The target was a WYL domain-containing protein from Paenibacillaceae.

Target sequence: MQKYIGKDVQLIYVDRKGNVSIRNVRVLVTGDQRFLAYCYEAKAVRTFNRSGVVDIELVSSKPLHGSALSSYSNSV

Starting nanobody, numbered sequentially along the chain: QVQLVESGGGLVRTGGSLRLSCAASGSINSSYLTKWYRQAPGLQREWIATIYDGDVLLYASSVEGRFTGSRENEETVYLYLNNLEPEDTAVYYCEVLHPLTMESYWGQGTQVTVSS

Here is the predicted structure of the unmutated complex.
């Protein structure tokens, strides 16, 4: 996780209820059990459980405008 | 123009408490993350806590349960250091980081010294 700090990534994420989702985030801070990331869909910083990350893929460097975010939505 | 100043460091005995403050001027507000770090002599700088919008708090395992962050207002964040031990002796730094723009600013640090 620490190598992703400051990077835009796509997560396959499982929440506590077992729901799987795809999350586009910028990793900001990594702790032992959890990390903070700016969630582009929520337009807010959120806490994620490291145990909920099924997959994580680095996204190409692109401008942080809405158009760059829309190009990421096609990777599901 | 942003200026960032840590304060509240000092000399305390083992088991003592301190309150550090991180005070920002200029355009810094609760939209920025406030991250706390420390650097002991001869060691690498260590992340220890992050405060966002007063609600979202994350701690390193080395300080969890002993250190508590809180936001006082748009410009000032506190870090409460409790049950201090000699191993907590370090220079403590704050960084503010905007999560969208990645703008980042650092203070100059405040010394914390814990005696036995």
């Amino acid at each position: 996780m620490q190598k992703y700090i400051g990077k835009d990534v796509q997560l396959i994420y499982v929440d506590r209820k077992g729901n799987v989702s795809i999350r586009n985030v910028r990793v900001l801070v990594t702790g032992d059990q959890r990390f903070l990331a700016y969630c582009y869909e929520a337009k807010a910083v959120r806490t994620f459980n490291r145990s909920g990350v099924v997959d994580i893929e680095l996204v190409s460097s692109k401008p942080l405008h809405g158009s760059a975010l829309s190009s990421y939505s096609n990777s599901v | 123009q942003v200026q960032l100043v840590e304060s509240g460091g000092g000399l305390v005995r083992t088991g003592g408490s301190l309150r550090l403050s991180c005070a920002a001027s200029g355009s810094i507000n609760s939209s920025y993350l406030t991250k706390w770090y420390r650097q002991a002599p001869g060691l690498q700088r260590e992340w220890i806590a992050t405060i966002y919008d007063g609600d979202v708090l994350l701690y390193a395992s080395s300080v969890e349960g002993r250190f508590t962050g809180s936001r006082e207002n748009e410009e000032t964040v506190y870090l409460y250091l409790n049950n201090l031990e000699p191993e907590d002796t370090a220079v403590y730094y704050c960084e503010v980081l905007h999560p969208l723009t990645m703008e980042s600013y650092w203070g100059q640090g405040t010394q914390v010294t814990v005696s036995s």

All structures and binding effects came from computer modelling, and none was measured.

The first mutant changed binder Tyr52 to His in CDR2, and His98 to Asn, Pro99 to Phe and Glu103 to Ala in CDR3. It ranked lower than the starting design, which remained the reference. His52 still packed on target Val45, and positions 98 and 103 made no steady contact. Phe99 kept proline's contacts with target Leu28, Tyr38 and Val45 and added a backbone hydrogen bond to Arg26, while binder Met102 moved from target Arg26 to Gly6. These changes did not clearly explain the decline.

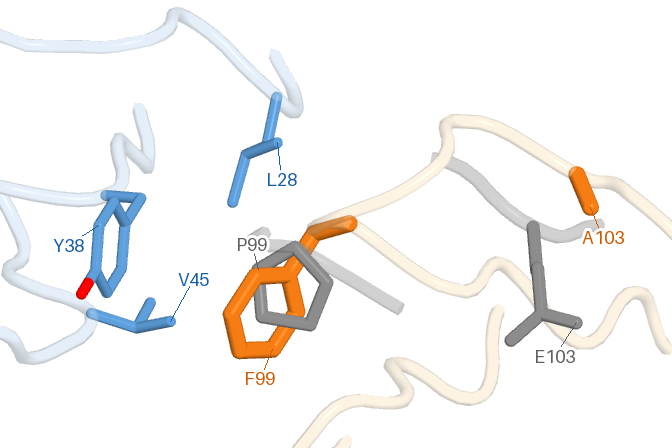
Pro99 to Phe and Glu103 to Ala near target Leu28, Tyr38 and Val45, with old side chains gray, new ones orange and target residues blue. The close-ups each come from a single predicted structure, whose polar contacts are dashed; some don't hold up in repeat predictions, and the text doesn't count them.

Thr50 to Ala and Tyr52 to Trp in CDR2, together with Pro99 to Leu, were predicted to improve binding greatly, and this mutant became the reference. Ala50 largely withdrew from target Val29 and Leu36, while the larger Trp52 reached Ala44 as well as Val45. Leu99 retained the hydrophobic contacts of proline and added a backbone hydrogen bond to target Arg26. Binder Leu57 also met target Val45, and framework Glu64 formed a salt bridge with target Arg34. Broader nonpolar packing may have helped, but no mutation was tested alone.

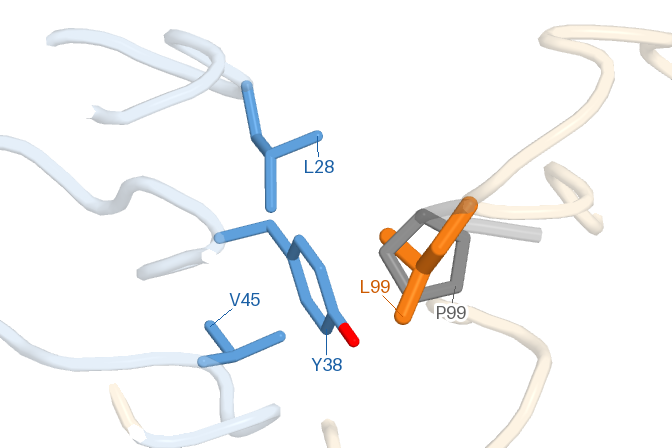
Pro99 to Leu beside target Leu28, Tyr38 and Val45.

A mutant carrying Leu33 to Ile in CDR1, Leu57 to Gln, Leu58 to Tyr and Leu97 to Phe ranked far lower, and the model could not place it reliably. In the reference, binder Leu33 lay against target Leu28, which Leu97 only grazed. Leu57 covered target Leu36 and Val45, and Leu58 covered Arg34, Phe35 and Leu36. Several aliphatic contacts had thus been altered at once.

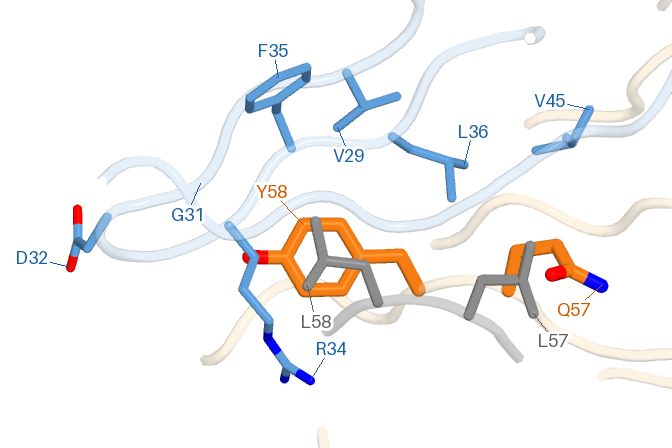
Leu58 to Tyr and Leu57 to Gln near target Arg34, Phe35, Leu36 and Val45.

Combining Leu33 to Tyr, Leu57 to Gln, Leu99 to Tyr and Leu100 to Phe was computed to be strongly unfavorable. Tyr33 extended from target Leu28 to Val29, but Gln57 lost the packing of leucine, Tyr99 lost the hydrogen bond to target Arg26, and Phe100 left target Tyr38. Binder Trp52 also lost target Ala44. The added rings may have fitted poorly, despite new contacts around target Val29 and Gly31.

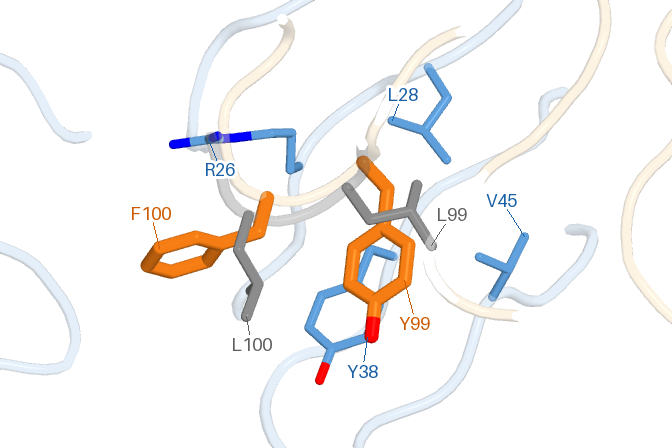
Leu99 to Tyr and Leu100 to Phe near target Arg26, Leu28, Tyr38 and Val45.

With Leu33 to His, Leu99 to Phe and Leu100 to Ala, the binder was predicted to bind much more weakly and had no dependable pose. The replaced leucines had together covered target Leu28, Tyr38 and Val45. Rigid rings and a short alanine probably could not reproduce that fit.

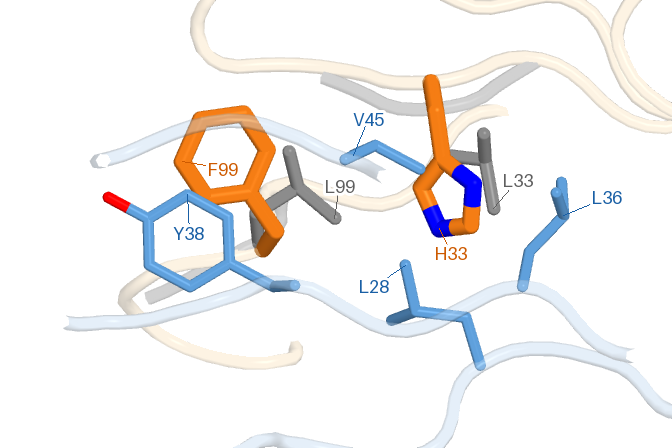
Leu99 to Phe and Leu33 to His, overlaid on the reference pose near target Leu28, Leu36, Tyr38 and Val45.

Leu33 to Tyr, Trp52 to Tyr, Leu58 to Val and Leu99 to Asp together ranked far below the reference. No binding mode was resolved. In the old pose, Asp99 would have brought a charge against target Leu28 and Val45, and the shorter Val58 might have fallen short of target Phe35 and Leu36.

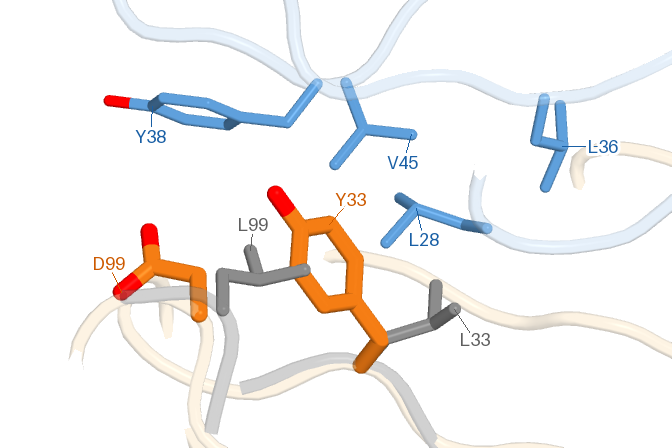
Leu99 to Asp and Leu33 to Tyr, overlaid on the reference pose near target Leu28, Leu36, Tyr38 and Val45.

The mutations Leu58 to Trp, Leu97 to Phe and Leu99 to Thr were predicted to impair binding severely, leaving the placement uncertain. Tryptophan may have been too bulky for the site of binder Leu58 along target Arg34 to Leu36, and threonine offered less nonpolar surface to target Leu28, Tyr38 and Val45.

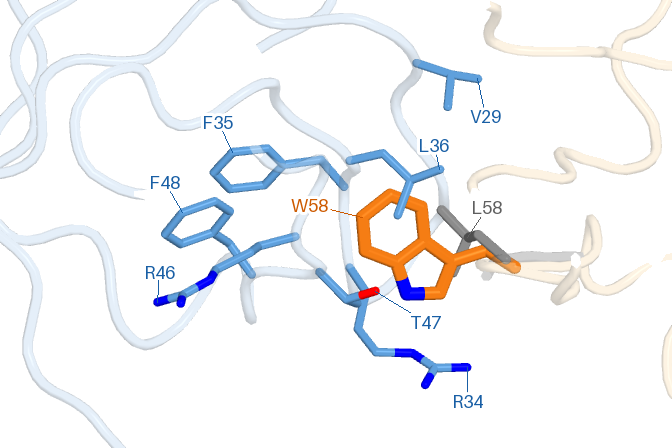
Leu58 to Trp, overlaid on the reference pose near target Val29, Arg34, Phe35 and Leu36.

A mutant with Leu57 to Asn, Leu100 to Tyr and Met102 to Phe ranked about level with the reference and was not kept. Asn57 made no steady contact, Tyr100 stayed on target Tyr38, and Phe102 took over the packing of methionine on target Gly6 and Arg26. Binder positions 99 and 100 lost their backbone hydrogen bonds to target Arg26, while binder Lys35 gained one to the backbone of target Leu28 and Trp47 met target Gly31. Gains and losses may have cancelled.

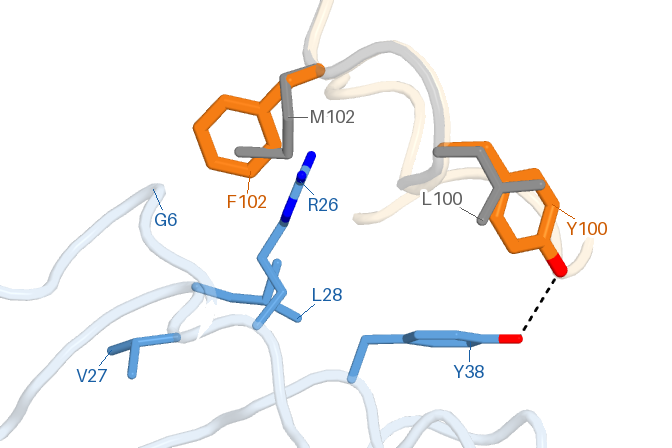
Met102 to Phe and Leu100 to Tyr near target Gly6, Arg26, Leu28 and Tyr38.

Gly54 to Pro, Leu57 to Lys, Met102 to Gln and Glu103 to Ala were computed to be favorable as a set, giving a new reference. Pro54, Lys57 and Ala103 had no steady target contact, and Gln102 kept target Arg26 but lost Gly6. Binder Trp47 and Val56 gained packing on target Gly31 and Leu36, respectively, while Leu100 lost its hydrogen bond. Proline may have stiffened CDR2, but the contacts gave no clear reason for the gain.

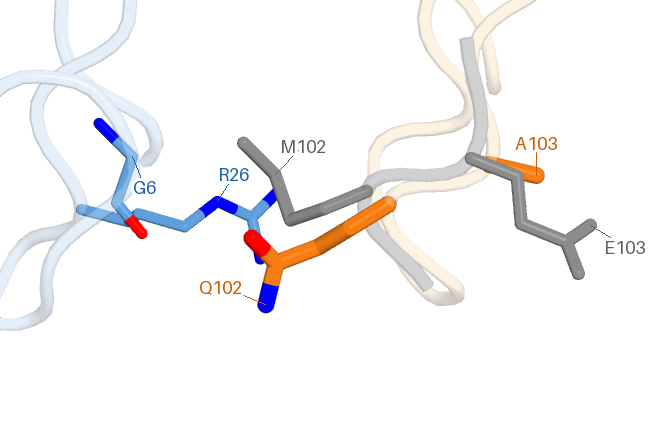
Met102 to Gln and Glu103 to Ala near target Gly6 and Arg26.

Introducing Leu33 to Arg, Leu58 to Phe and Leu97 to Phe gave a mutant that ranked far lower and could not be positioned with confidence. Arg33 put a charge where leucine had met target Leu28, and Phe58 put another ring at the site facing target Phe35 and Leu36. Phe97 had appeared only in mutants that also changed position 58, so their effects could not be separated.

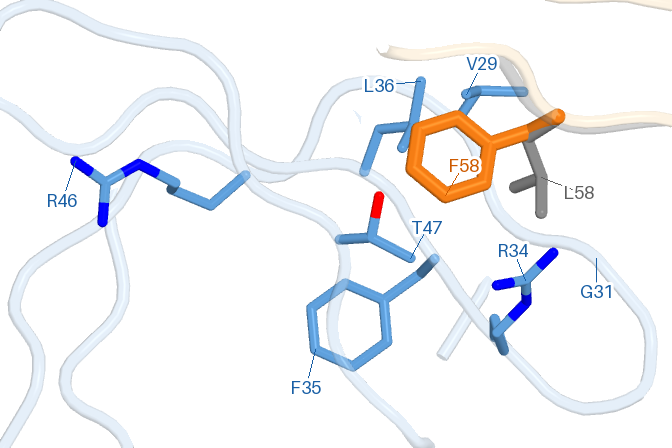
Leu58 to Phe, overlaid on the reference pose near target Val29, Arg34, Phe35 and Leu36.

The mutant bearing Trp52 to Tyr, Leu99 to Glu and Leu100 to Tyr was predicted to bind more weakly. Tyr52 hydrogen-bonded to the backbone of target Val45 but lost Ala44. Glu99 retained only target Tyr38, giving up Leu28, Val45 and the bond to Arg26. Tyr100 bonded to target Arg26 and reached Tyr40, but the new contacts apparently did not make up for the lost hydrophobic packing.

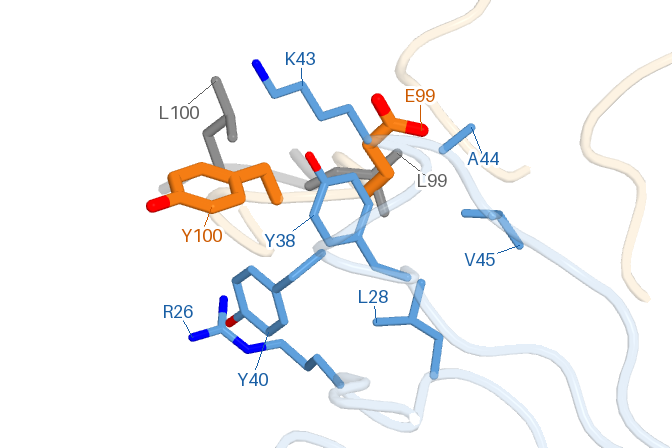
Leu99 to Glu and Leu100 to Tyr near target Arg26, Leu28, Tyr38, Tyr40 and Val45.

Lys35 to Val in CDR1, with Leu99 to Val and Leu100 to Val, was computed to be unfavorable. Val35 could not supply the hydrogen bond from lysine to the backbone of target Leu28, and the shorter Val99 no longer reached target Val45. These losses may have outweighed new hydrogen bonds from binder Val100 to target Arg26 and from binder Gln102 to target Gly6.

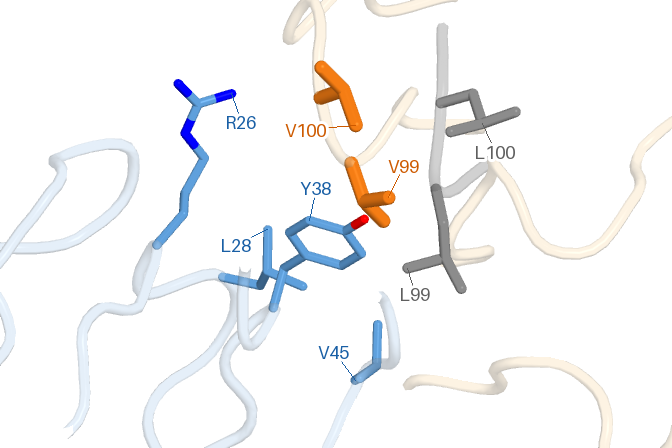
Leu99 to Val and Leu100 to Val near target Arg26, Leu28, Tyr38 and Val45.

A large drop in predicted binding followed Leu58 to Ile, Leu99 to Lys and Gln102 to Tyr. The model found no reliable pose. Lys99 would have set a positive charge on the hydrophobic patch near target Arg26, a plausible cause, although the different branching of Ile58 or the bulk of Tyr102 could also have mattered.

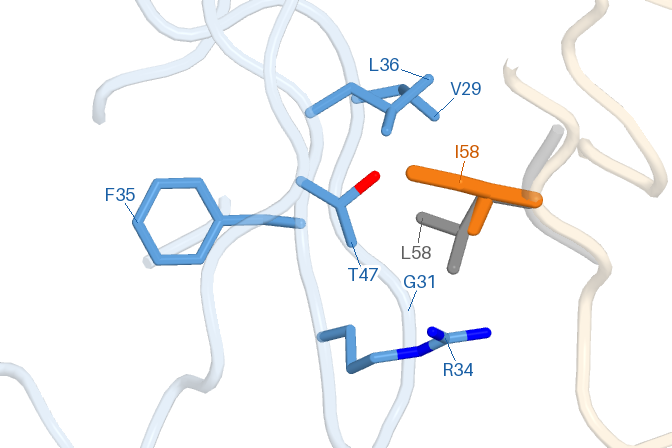
Leu58 to Ile, overlaid on the reference pose near target Val29, Arg34, Phe35 and Leu36.

Ala50 to Thr, Trp52 to His, Leu99 to Tyr and Gln102 to Met jointly ranked much lower. Thr50 restored packing on target Val29 and Leu36, Tyr99 kept the contacts of leucine, and Met102 regained target Gly6. The evident loss was target Ala44, which the smaller His52 did not reach. Contacts alone explained little of so large a decline.

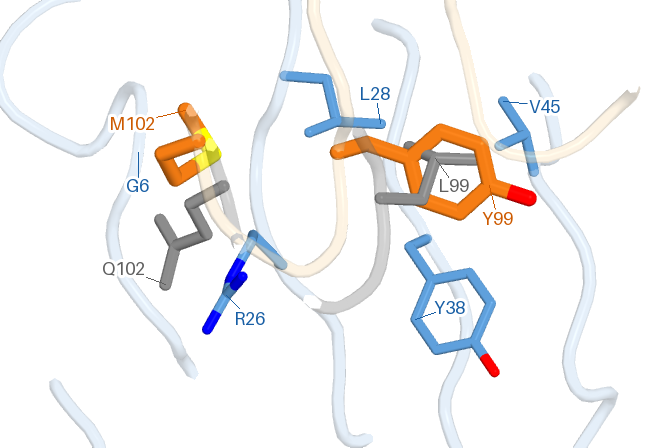
Leu99 to Tyr and Gln102 to Met near target Gly6, Arg26, Leu28, Tyr38 and Val45.

Changing Leu33 to Gly, Trp52 to Tyr and Leu100 to Asp was predicted to impair binding greatly, and no trustworthy complex emerged. Each mutation removed nonpolar surface, which had previously faced target Leu28, Ala44 and Val45, or Tyr38, and the combined loss probably undermined the interface.

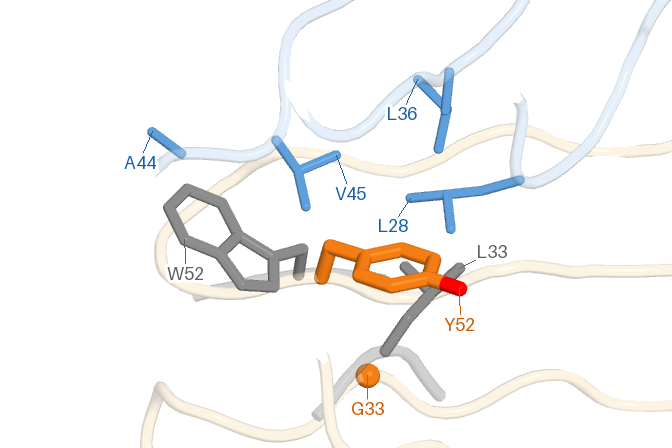
Trp52 to Tyr and Leu33 to Gly near target Leu28, Leu36, Ala44 and Val45.

The combination of Ala50 to Tyr, Trp52 to Phe, His98 to Pro and Leu99 to Glu was computed to be highly unfavorable, with the pose left unresolved. Tyr50 may have crowded target Val29 and Leu36, and Glu99 again brought charge to a nonpolar site. Binder His98 had only brushed target Arg26, but proline could have reshaped CDR3.

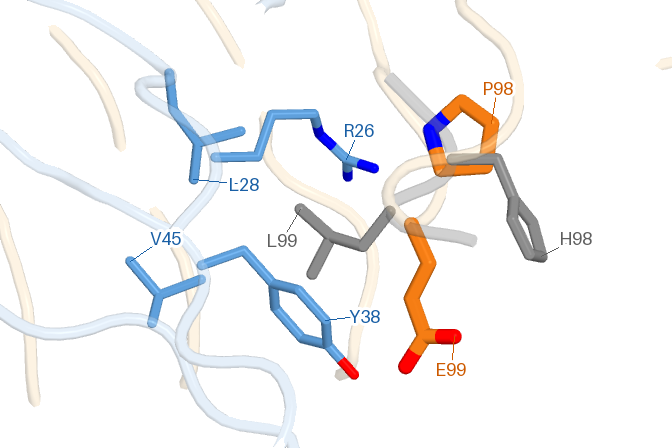
Leu99 to Glu and His98 to Pro, overlaid on the reference pose near target Arg26, Leu28, Tyr38 and Val45.

With Leu33 to Phe, Trp52 to Arg and Leu99 to Ile, the binder ranked far lower and lacked a credible placement. Arg52 replaced the broad ring on target Ala44 and Val45 with a flexible, charged chain. Phe33 and Ile99 stayed hydrophobic but changed the shape presented to target Leu28.

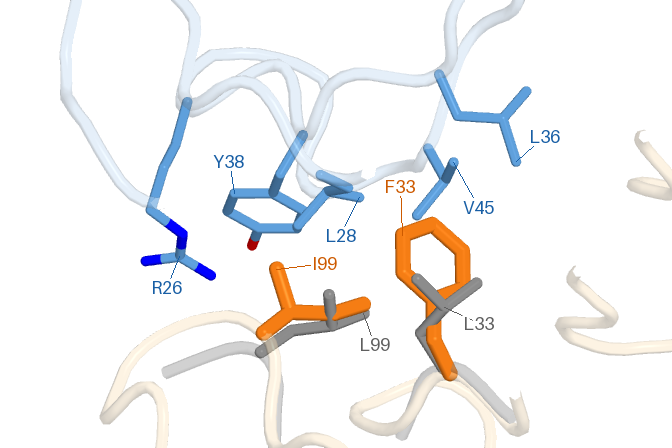
Leu99 to Ile and Leu33 to Phe, overlaid on the reference pose near target Leu28, Leu36, Tyr38 and Val45.

A mutant with Leu33 to Ile, Asp53 to Ser and Gln102 to Met was predicted to bind more tightly and became the reference. Ile33 only lightly touched target Leu28 and Leu36, Ser53 made no steady contact, and Met102 packed on target Arg26 as glutamine had. Binder Leu100 regained its backbone hydrogen bond to that arginine, which may have contributed. Ile33 was therefore unlikely to have been the sole cause of the earlier decline in which it appeared.

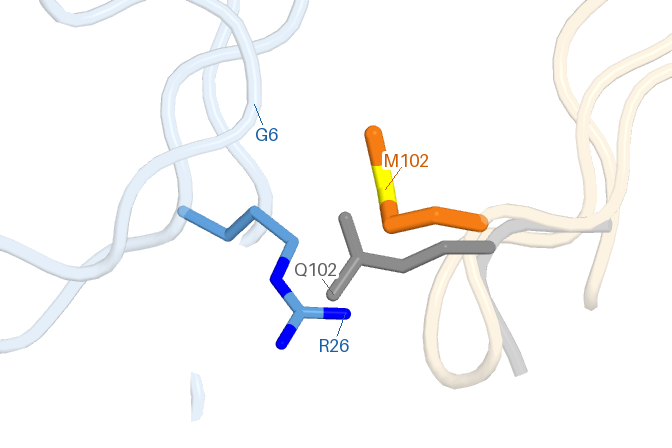
Gln102 to Met near target Gly6 and Arg26, with the previous binder overlaid on the new pose.

Trp52 to Tyr, Leu100 to Lys and Tyr105 to Ser were computed to be strongly unfavorable, and the pose shifted. Tyr52 kept target Val45 but lost Ala44. Lys100 lost both the packing on target Tyr38 and the hydrogen bond to Arg26, whose like charge may have repelled it. Position 105 made no steady contact before or after.

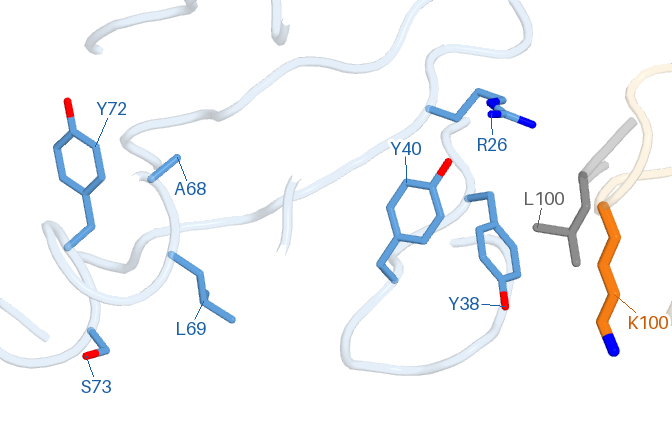
Leu100 to Lys near target Arg26, Tyr38 and Tyr40.

The best design overall was the last reference, which ranked far higher than the start and had a confidently predicted interface. It carried Ile33, Ala50, Trp52, Ser53, Pro54, Lys57, Leu99 and Ala103, with Met102 restored.

Final sequence: QVQLVESGGGLVRTGGSLRLSCAASGSINSSYITKWYRQAPGLQREWIAAIWSPDVKLYASSVEGRFTGSRENEETVYLYLNNLEPEDTAVYYCEVLHLLTMASYWGQGTQVTVSS

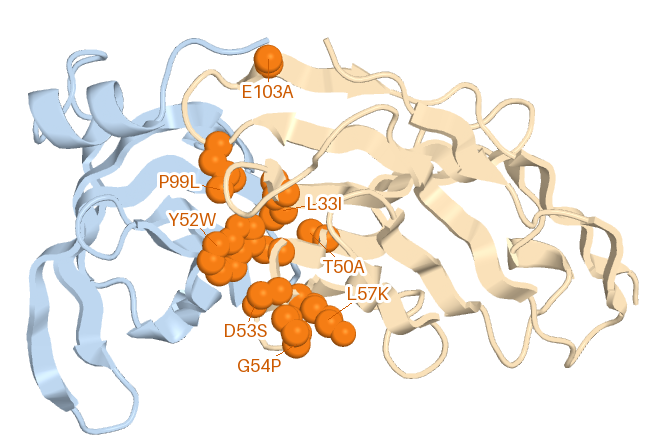
The final complex, with the target pale blue, the binder pale orange and side chains differing from the start as orange spheres.

The predictions favored nonpolar side chains fitted to the target's exposed strands, although every mutation was assessed in combination. The preferred binder had leucine at 99 on target Leu28, Tyr38 and Val45, tryptophan at 52 on Ala44 and Val45, and leucine at 58 on Arg34, Phe35 and Leu36. Every mutant that replaced one of these ranked lower. Binder Trp47 on target Val29 and Gly31, and Val56 on target Leu36 and Val45, extended the packing. Leu100 and Met102 covered target Tyr38 and Arg26, where tyrosine and phenylalanine were tolerated in one mutant.

Polar contacts in the favored design comprised backbone hydrogen bonds from binder positions 99 and 100 to target Arg26, and links from binder Lys35 to the target Leu28 backbone, Ser61 to target Asp32, and Glu64 to target Arg34. The predictions also favored leucine or isoleucine at binder position 33 and a small residue at 50, while allowing polar residues at 57. They argued against charge at 33, 52, 99 or 100, and against aromatic rings at 33, 58, 97 or 99.